# Side-chain replacements in a calmodulin minibinder

The target is calmodulin from Chaetoceros.

Target sequence: MSELTKEEIDDLRASFEMFDNDNSGTIDADELMEVMRRFGQKLSRHEAEELIRSVDIDQNNEIDFTEFLTLMKSRISRDPNYELRLAFDMIDTDGSGTVSIAELRALMRKCNQYLTEQELDAIMKECDIDGNGELDFEEFQSLMKF

Starting binder sequence: SRRRLLFRFRKAVTQMVMNRIIEMIREVADDDDDDDDEDRRERMRDLLSLLFESLTRLHRMLQNQ

Computed backbone of the complex, before any changes:
């Protein structure tokens, strides 16, 4: 099991506390569903319960911080870039290996964001390290980092 | 401003990914065919970890706003 830095543990604790509004020390299906709803997403109770059961060693239908940490350590060590790779592949609709301004525009329009050409250019300039007017995966990662 | 623009972009990307993860969860949850319980459980565990990662990213973006 790889080492987590203090900063990584602090970030994960803050994330866990986002779910644990009443400071019970655990996350249950109702809390998971509520956080999802707060971000505009619907998760059925069946889905939430199945997710909880996937890590619930004690079979108490809740996730404690130790189970949460174990899960997230495993994610980080196995495939640290999977989330961003998934995002990149979804935006890169023609499979070229780069994200164009047109693909960026299409993404933002699907999210009801109607950016000007100047705004699109500004996004591209934040991270277009090799100056070719398209984003490769490394540049995309940099853009998503904050 | 530049800060608000990057926030809008990062939020849009993260929500798109979350939507995809939820679709994948739904597919696993609705698959009651020949898969064994440990395979289903492992797939759900992977999806839960991705979901937590996306929610953490979105939460951090909102706190930096």
């Amino acid at each position: 099991m790889s080492e987590l830095t203090k900063e990584e543990i602090d970030d994960l604790r803050a994330s866990f506390e986002m779910f644990d509004n009443d400071n019970s020390g655990t996350i249950d299906a109702d809390e998971l569903m509520e956080v999802m709803r707060r971000f505009g997403q619907k998760l059925s109770r069946h889905e939430a319960e199945e997710l909880i059961r996937s890590v619930d060693i004690d079979q108490n239908n809740e996730i404690d911080f130790t189970e949460f940490l174990t899960l997230m350590k495993s994610r980080i060590s196995r495939d640290p870039n999977y989330e961003l790779r998934l995002a990149f592949d979804m935006i890169d609709t023609d499979g070229s290996g780069t994200v164009s301004i047109a693909e960026l525009r299409a993404l933002m329009r699907k999210c009801n964001q109607y950016l000007t050409e100047q705004e699109l250019d500004a996004i591209m300039k934040e991270c277009d390290i090799d100056g070719n007017g398209e984003l490769d995966f490394e540049e995309f990662q940099s853009l998503m980092k904050f | 401003s530049r800060r608000r623009l990057l926030f809008r972009f990062r939020k849009a990307v993260t929500q798109m990914v979350m939507n995809r993860i939820i679709e994948m969860i739904r597919e696993v949850a609705d698959d009651d065919d020949d898969d064994d319980d440990e395979d289903r459980r492992e797939r759900m565990r992977d999806l839960l970890s991705l979901l937590f990662e996306s929610l953490t990213r979105l939460h951090r973006m909102l706190q930096n706003q």

All structures and binding effects described here are computed predictions, and none has been measured.

## The second helix and its neighbours

The first mutant combines E53I and M61I. Binder Glu53 lies against the target's like-charged Glu83, and binder Met61 rests on target Phe146. With these replacements, predicted affinity rises, and both are carried forward. Ile53 packs against target Met72, Arg75 and Glu83, while Ile61 keeps the Phe146 contact. Relief of charge repulsion is a plausible cause, although neither replacement is tested alone.

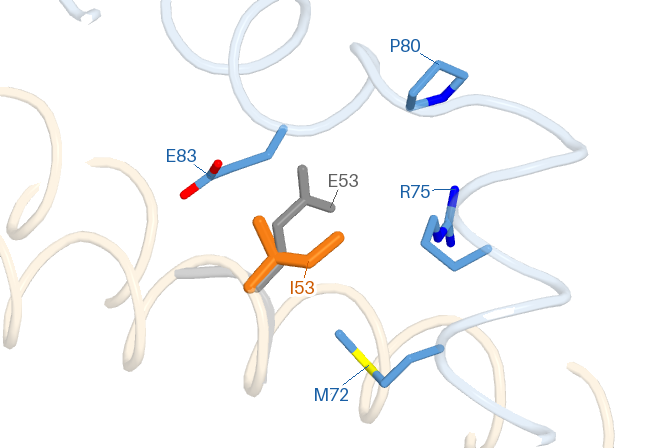
E53I beside target Met72, Arg75 and Glu83, with the old side chain gray, the new one orange and target residues blue. The close-ups each come from a single predicted structure, whose polar contacts are dashed; the description keeps to bonds found in a majority of the models.

Next come M18L, R45Q and S54V. Binder Met18 touches target Met36 and Gln41, binder Arg45 reaches target Val55, Leu71 and the Ser54 backbone, and the binder's own Ser54 hydrogen-bonds to target Glu83. The model shows steady binding, so the mutant is set aside. Leu18 retains Gln41, Gln45 keeps the backbone hydrogen bond, and Val54 merely packs on Glu83, suggesting that the hydrogen bond there is dispensable.

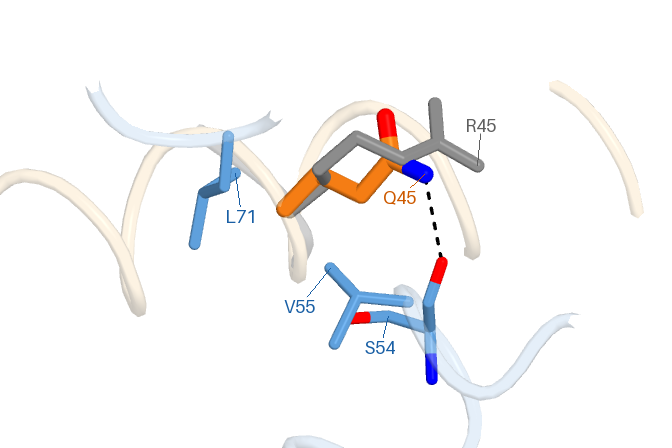
R45Q beside target Ser54, Val55 and Leu71.

N19D, L48S and F52W follow. Binder Asn19 hydrogen-bonds to target Gln41, Leu48 packs on target Leu51, Val55 and Leu71, and Phe52 sits among target Phe19, Ile27, Phe68, Leu71 and Met72. The combination is predicted to reduce affinity and is dropped. Asp19 keeps the hydrogen bond, but Ser48 hardly reaches its partners, and Trp52 trades Leu71 for Leu32. Poorer filling of this hydrophobic pocket is the likely cost.

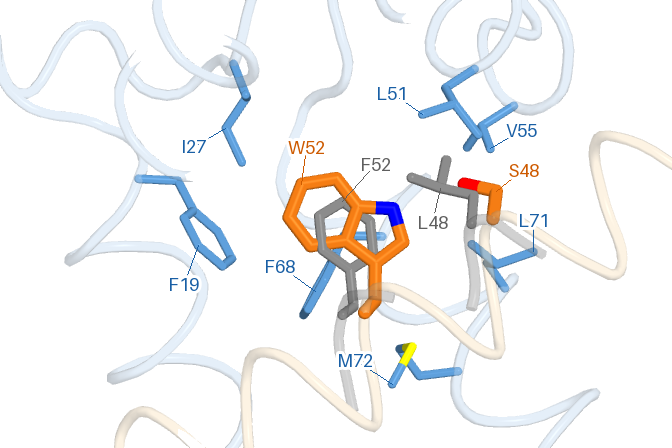
F52W and L48S among target Phe19, Ile27, Leu51, Val55, Phe68, Leu71 and Met72.

The next mutant carries L5I, R45K and L62F. Binder Leu5 contacts target Leu115, Glu119 and Ile123, Arg45 bonds to the target's Ser54 backbone, and Leu62 lies on target Phe39. Predicted binding remains comparable, and nothing is adopted. Ile5 loses Leu115 and Lys45 loses the hydrogen bond, while Phe62 stays on Phe39. These conservative replacements apparently preserve enough packing.

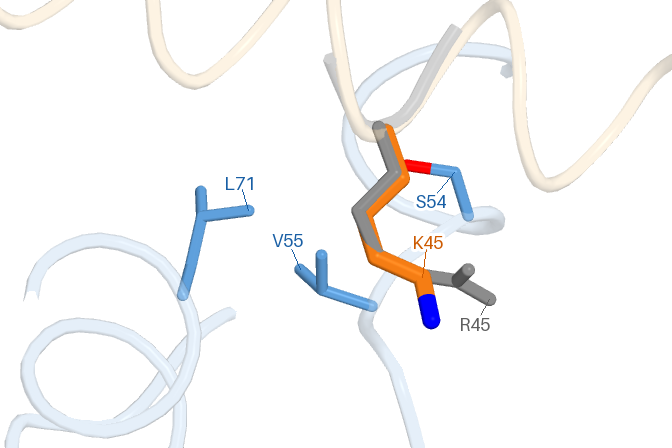
R45K beside target Ser54, Val55 and Leu71.

I21W, I25R and R45H alter binder Ile21, which grazes target Leu86, Ile25, which packs on target Glu47 and Leu51, and Arg45 again. This mutant is expected to bind about as well as the best design so far, which stays in place. Trp21 reaches target Met36 and Leu51, Arg25 forms a salt bridge with Glu47, and His45 packs without the backbone hydrogen bond. Lost contacts at binder Met18, Ile22 and Arg26 may offset the gains.

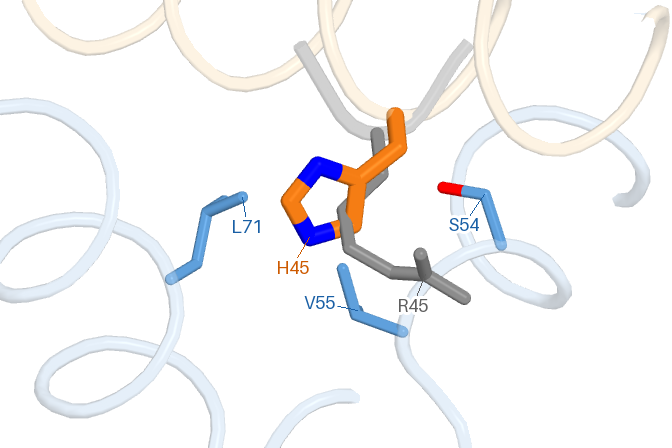
R45H beside target Ser54, Val55 and Leu71.

## Around target Phe39 and Gln41

I22T, R45Q and L55V are tried together. Binder Ile22 packs on target Met36 and Gln41, Arg45 on target Val55 and Leu71, and Leu55 on target Phe19, Val35, Met36 and Phe39. With these introduced, computed affinity rises, and all three are kept. Thr22 hydrogen-bonds to Gln41, Gln45 adds a hydrogen bond to target Arg75, and the smaller Val55 retains Phe19 and Phe39. Binder Gln15 also gains a bond to the Phe39 backbone, though other hydrogen bonds to Arg75 disappear. Better polar pairing may explain the gain, but R45Q earlier appeared in a neutral mutant, and no single replacement can be credited.

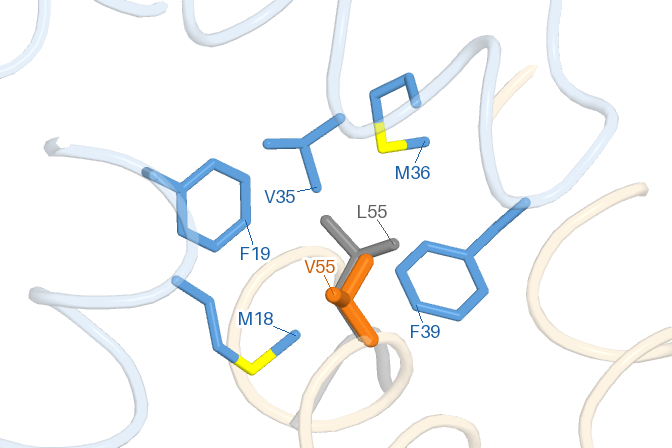
L55V beside target Phe19, Val35, Met36 and Phe39.

M18L, S49A and L62E change binder Met18, now on target Phe39 and Gln41, Ser49, on target Leu71 and Arg75, and Leu62, on Phe39. The prediction is steady binding, and the replacements are not retained. Leu18 exchanges Phe39 for target Met36, Ala49 keeps its partners, and Glu62 scarcely meets Phe39. Packing at binder position 62 therefore seems to contribute little.

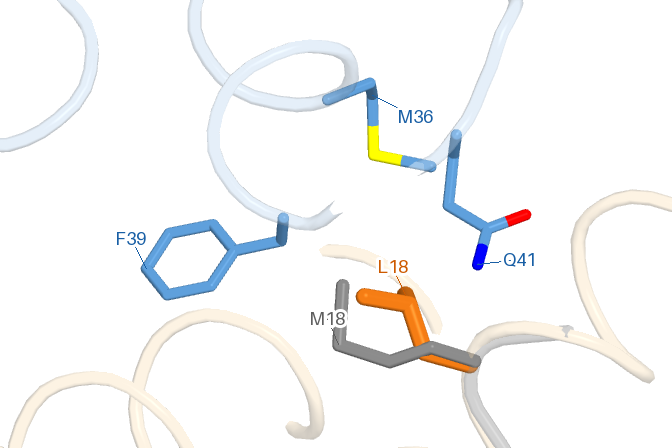
M18L beside target Met36, Phe39 and Gln41.

Q15M and A29I replace binder Gln15, which bonds to the target's Phe39 backbone, and Ala29, which only brushes target His46, Glu47 and Glu50. The pair is computed to be affinity-neutral and is left out. Ile29 packs against those residues, but binder positions 15, 19 and 22 lose their hydrogen bonds, so the effects may cancel.

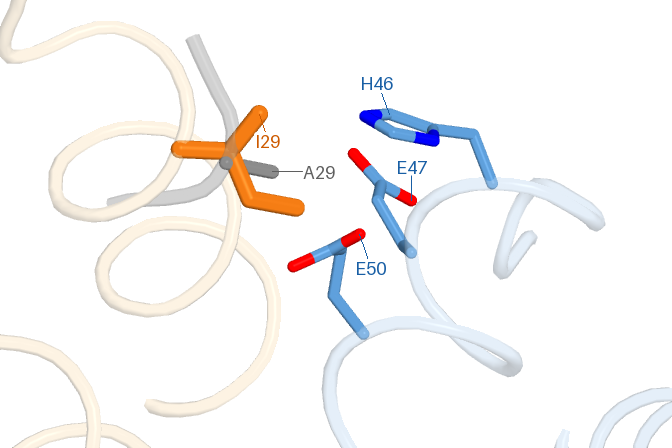
A29I beside target His46, Glu47 and Glu50.

## The first helix and its neighbours

M16Q and M18W are paired next. Binder Met16 nestles among target Ala87, Met90, Ile91 and Leu107, while binder Met18 touches target Phe39 and Gln41. Predicted binding deteriorates sharply, and the mutant is discarded. Gln16 shifts toward target Lys110 and Cys111, keeping only Leu107 of its former partners. Trp18 adds target Met36, but the hydrogen bonds from binder Gln15 and Thr22 vanish. Lost hydrophobic packing, crowding by tryptophan, or both could be responsible.

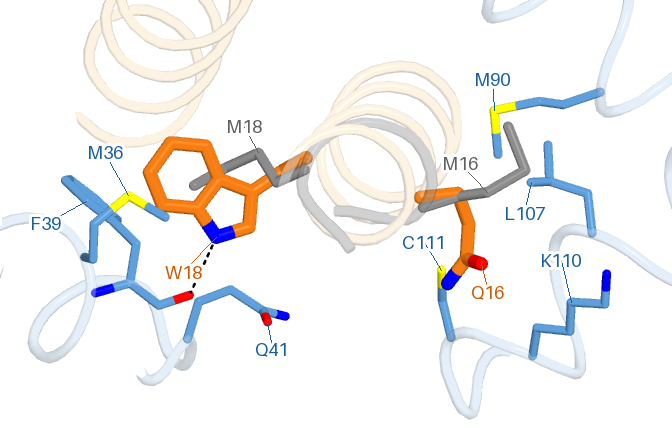
M16Q and M18W with target Met36, Phe39, Gln41, Met90, Leu107, Lys110 and Cys111.

Another mutant joins R8H, I25F and Q45L. Binder Arg8 hydrogen-bonds to target Gln113 and forms a salt bridge with Glu119. Binder Ile25 packs on target Leu43, Glu47 and Leu51, and Gln45 bonds to target Ser54 and Arg75. The mutant is predicted to bind far worse than the best design so far and is dropped. His8 keeps Gln113 but loses the salt bridge, Phe25 loses Leu43, and Leu45 packs without hydrogen bonds. Binder Leu5 also slips off target Leu115 and Ile123. The losses probably add up, since lysine and histidine at position 45 were tolerated without the backbone bond.

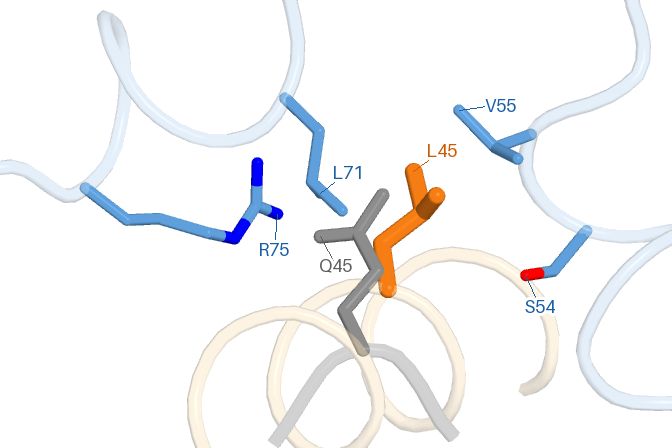
Q45L beside target Ser54, Val55, Leu71 and Arg75.

M16H, N19Q and R60Q affect binder Met16 in its hydrophobic pocket, Asn19, bonded to target Gln41, and Arg60, which pairs with target Asp11 and touches Phe146. Modelled affinity holds steady, and the design is unchanged. His16 packs on target Met90, Leu107 and Cys111, whereas Gln19 and Gln60 make little contact. Position 16 can evidently accept a somewhat polar side chain, perhaps because this ring still covers Met90.

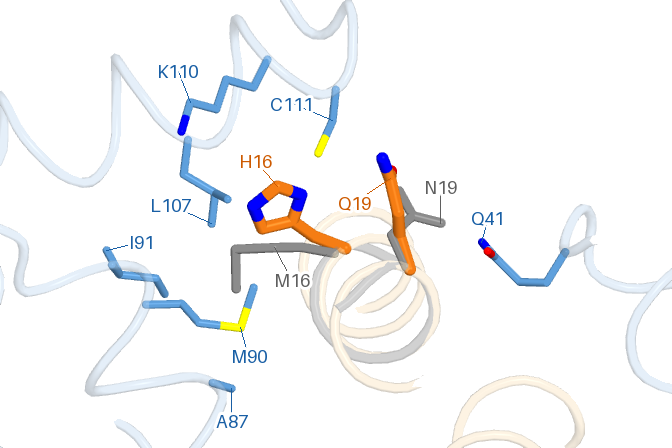
M16H and N19Q with target Gln41, Ala87, Met90, Ile91, Leu107 and Cys111.

L5A, Q45Y and L48V replace binder Leu5, on target Leu115, Glu119 and Ile123, Gln45, bonded to target Ser54 and Arg75, and Leu48, on target Leu51, Val55 and Leu71. The model shows much looser binding, so none is kept. Ala5 loses Leu115, Tyr45 loses its hydrogen bonds, and Val48 falls short of Leu71. Shortening two hydrophobic side chains plausibly loosens both helices, and the bulky tyrosine may contribute.

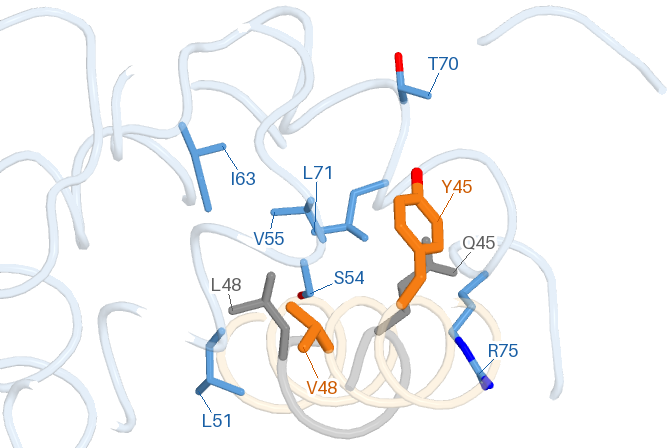
Q45Y and L48V beside target Leu51, Ser54, Val55, Leu71 and Arg75.

F7Y and M18L involve binder Phe7, which has no lasting target contact, and Met18, on target Phe39 and Gln41. The pair is predicted to be affinity-neutral and is not adopted. Tyr7 stays clear of the target, and Leu18 again swaps Phe39 for Met36, apparently an even exchange.

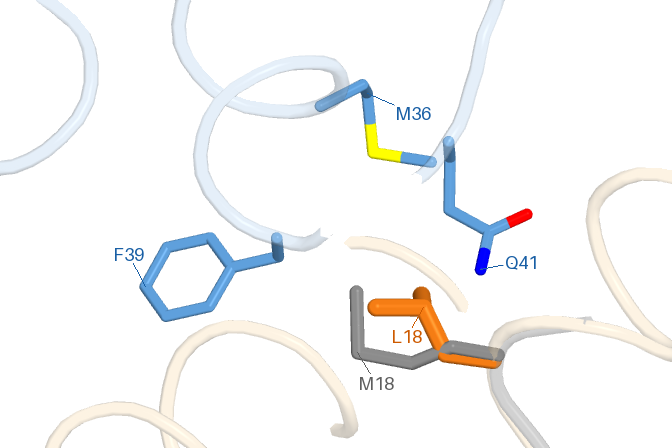
M18L beside target Met36, Phe39 and Gln41.

R20Y and D35H change binder Arg20, which rests on target Met90, and Asp35, a loop residue without stable target contacts. Computed binding remains comparable, and both are set aside. Tyr20 extends to target Leu86, while His35 remains unengaged. The extra packing seems to add little.

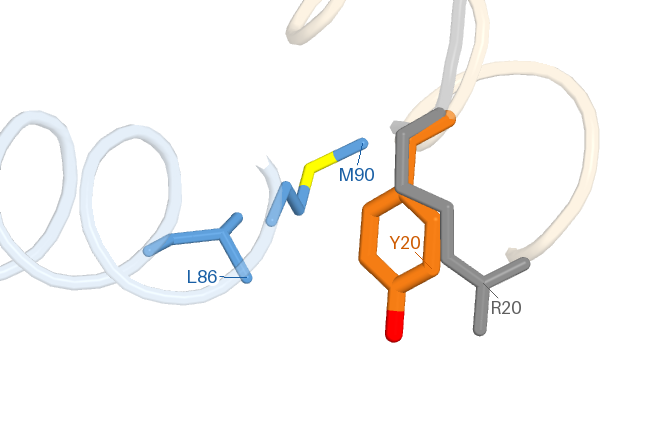
R20Y beside target Leu86 and Met90.

## The hydrophobic pockets and the target's C-terminus

F9L, R26Q and L48F come next. Binder Phe9 lies among target Leu104, Ile123, Phe140, Leu143 and Met144, Arg26 forms a salt bridge with target Glu47, and Leu48 contacts target Leu51, Val55 and Leu71. Relative to the best design so far, this mutant is expected to bind worse, and it is discarded. Leu9 no longer reaches Phe140 or Met144, and Gln26 gives up the salt bridge. Phe48 gains target Leu32 and Ile63, but the additional contacts either fail to compensate or reflect crowding.

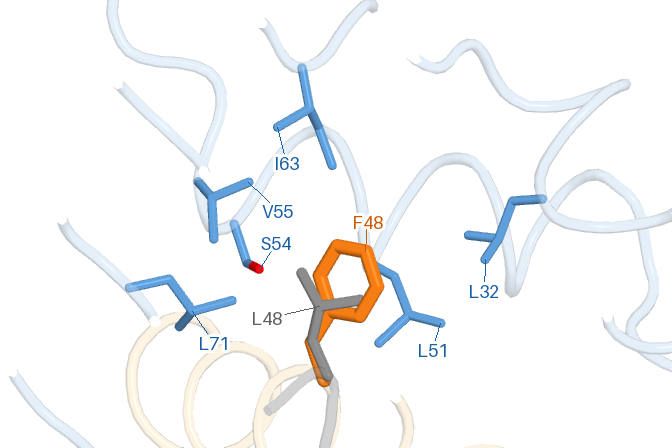
L48F among target Leu32, Leu51, Val55, Ile63 and Leu71.

R60L and I61L replace binder Arg60 and Ile61, which both touch target Phe146, with Arg60 also bridging to target Asp11. Predicted affinity holds steady, and neither is retained. Both leucines pack on Phe146. As with R60Q, the salt bridge appears expendable.

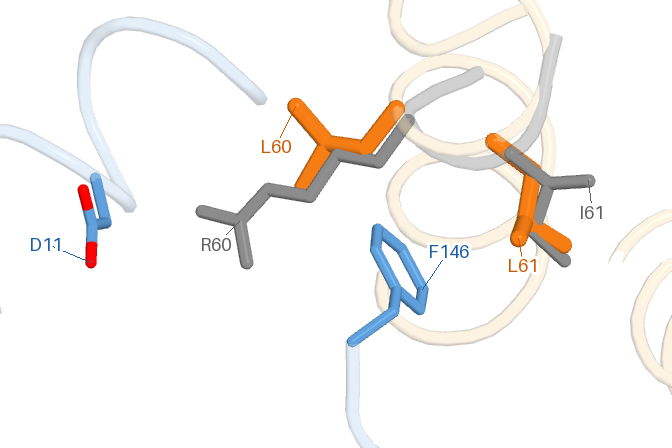
R60L and I61L with target Asp11 and Phe146.

R2Q and R10L alter binder Arg2, which pairs with target Glu126, and Arg10, which packs on target Met144 and Phe146 and bonds to the backbone of Leu143 and Lys145. The model shows steady binding, leaving the design unchanged. Gln2 hydrogen-bonds to Glu126 and the target's Ala122 backbone, and Leu10 keeps only the packing. Neither positive charge seems essential.

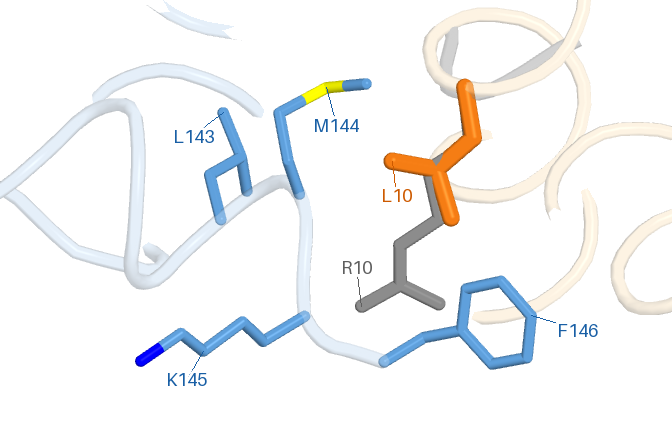
R10L beside target Leu143, Met144, Lys145 and Phe146.

## What the predictions favor

The best design overall carries I22T, R45Q, E53I, L55V and M61I. It is predicted to bind far better than the starting binder, and its interface is modelled with confidence.

Final binder sequence: SRRRLLFRFRKAVTQMVMNRITEMIREVADDDDDDDDEDRRERMQDLLSLLFISVTRLHRILQNQ

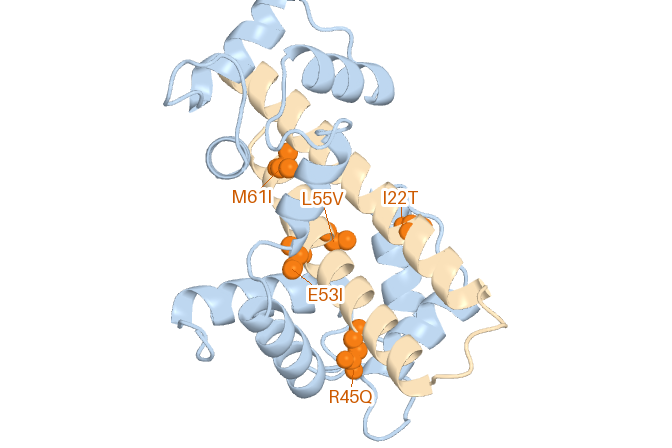
The final complex, with the target pale blue, the binder pale orange and side chains that differ from the start shown as orange spheres.

The predictions favor well-fitted hydrophobic side chains on both binder helices. On the first, Phe9 fills the pocket around target Phe140 and Met144, supported by a leucine-sized residue at position 5 and by methionine, or possibly histidine, at position 16. On the second, Leu48 and Phe52 fill the pocket around target Phe19 and Leu71. Every mutant that alters binder position 9, 48 or 52 has weaker predicted binding, although each carries other replacements too.

Around these pockets, the favored binder has uncharged Ile53 beside target Glu83, compact Val55 against Phe19 and Phe39, and an aliphatic residue at position 61 on Phe146. Its Thr22 and Gln45 supply hydrogen bonds to target Gln41, Ser54 and Arg75. Binder Arg8 and Arg26 are worth keeping opposite target Glu119 and Glu47, whereas positions 2, 10, 20, 60 and 62 appear permissive.

The predictions argue against an acidic residue facing target Glu83 and against resizing the binder's pocket-filling side chains. With less certainty, because they appear only in combinations, they also disfavor alanine at binder position 5, glutamine at 16, tryptophan at 18, phenylalanine at 25, and leucine or tyrosine at 45.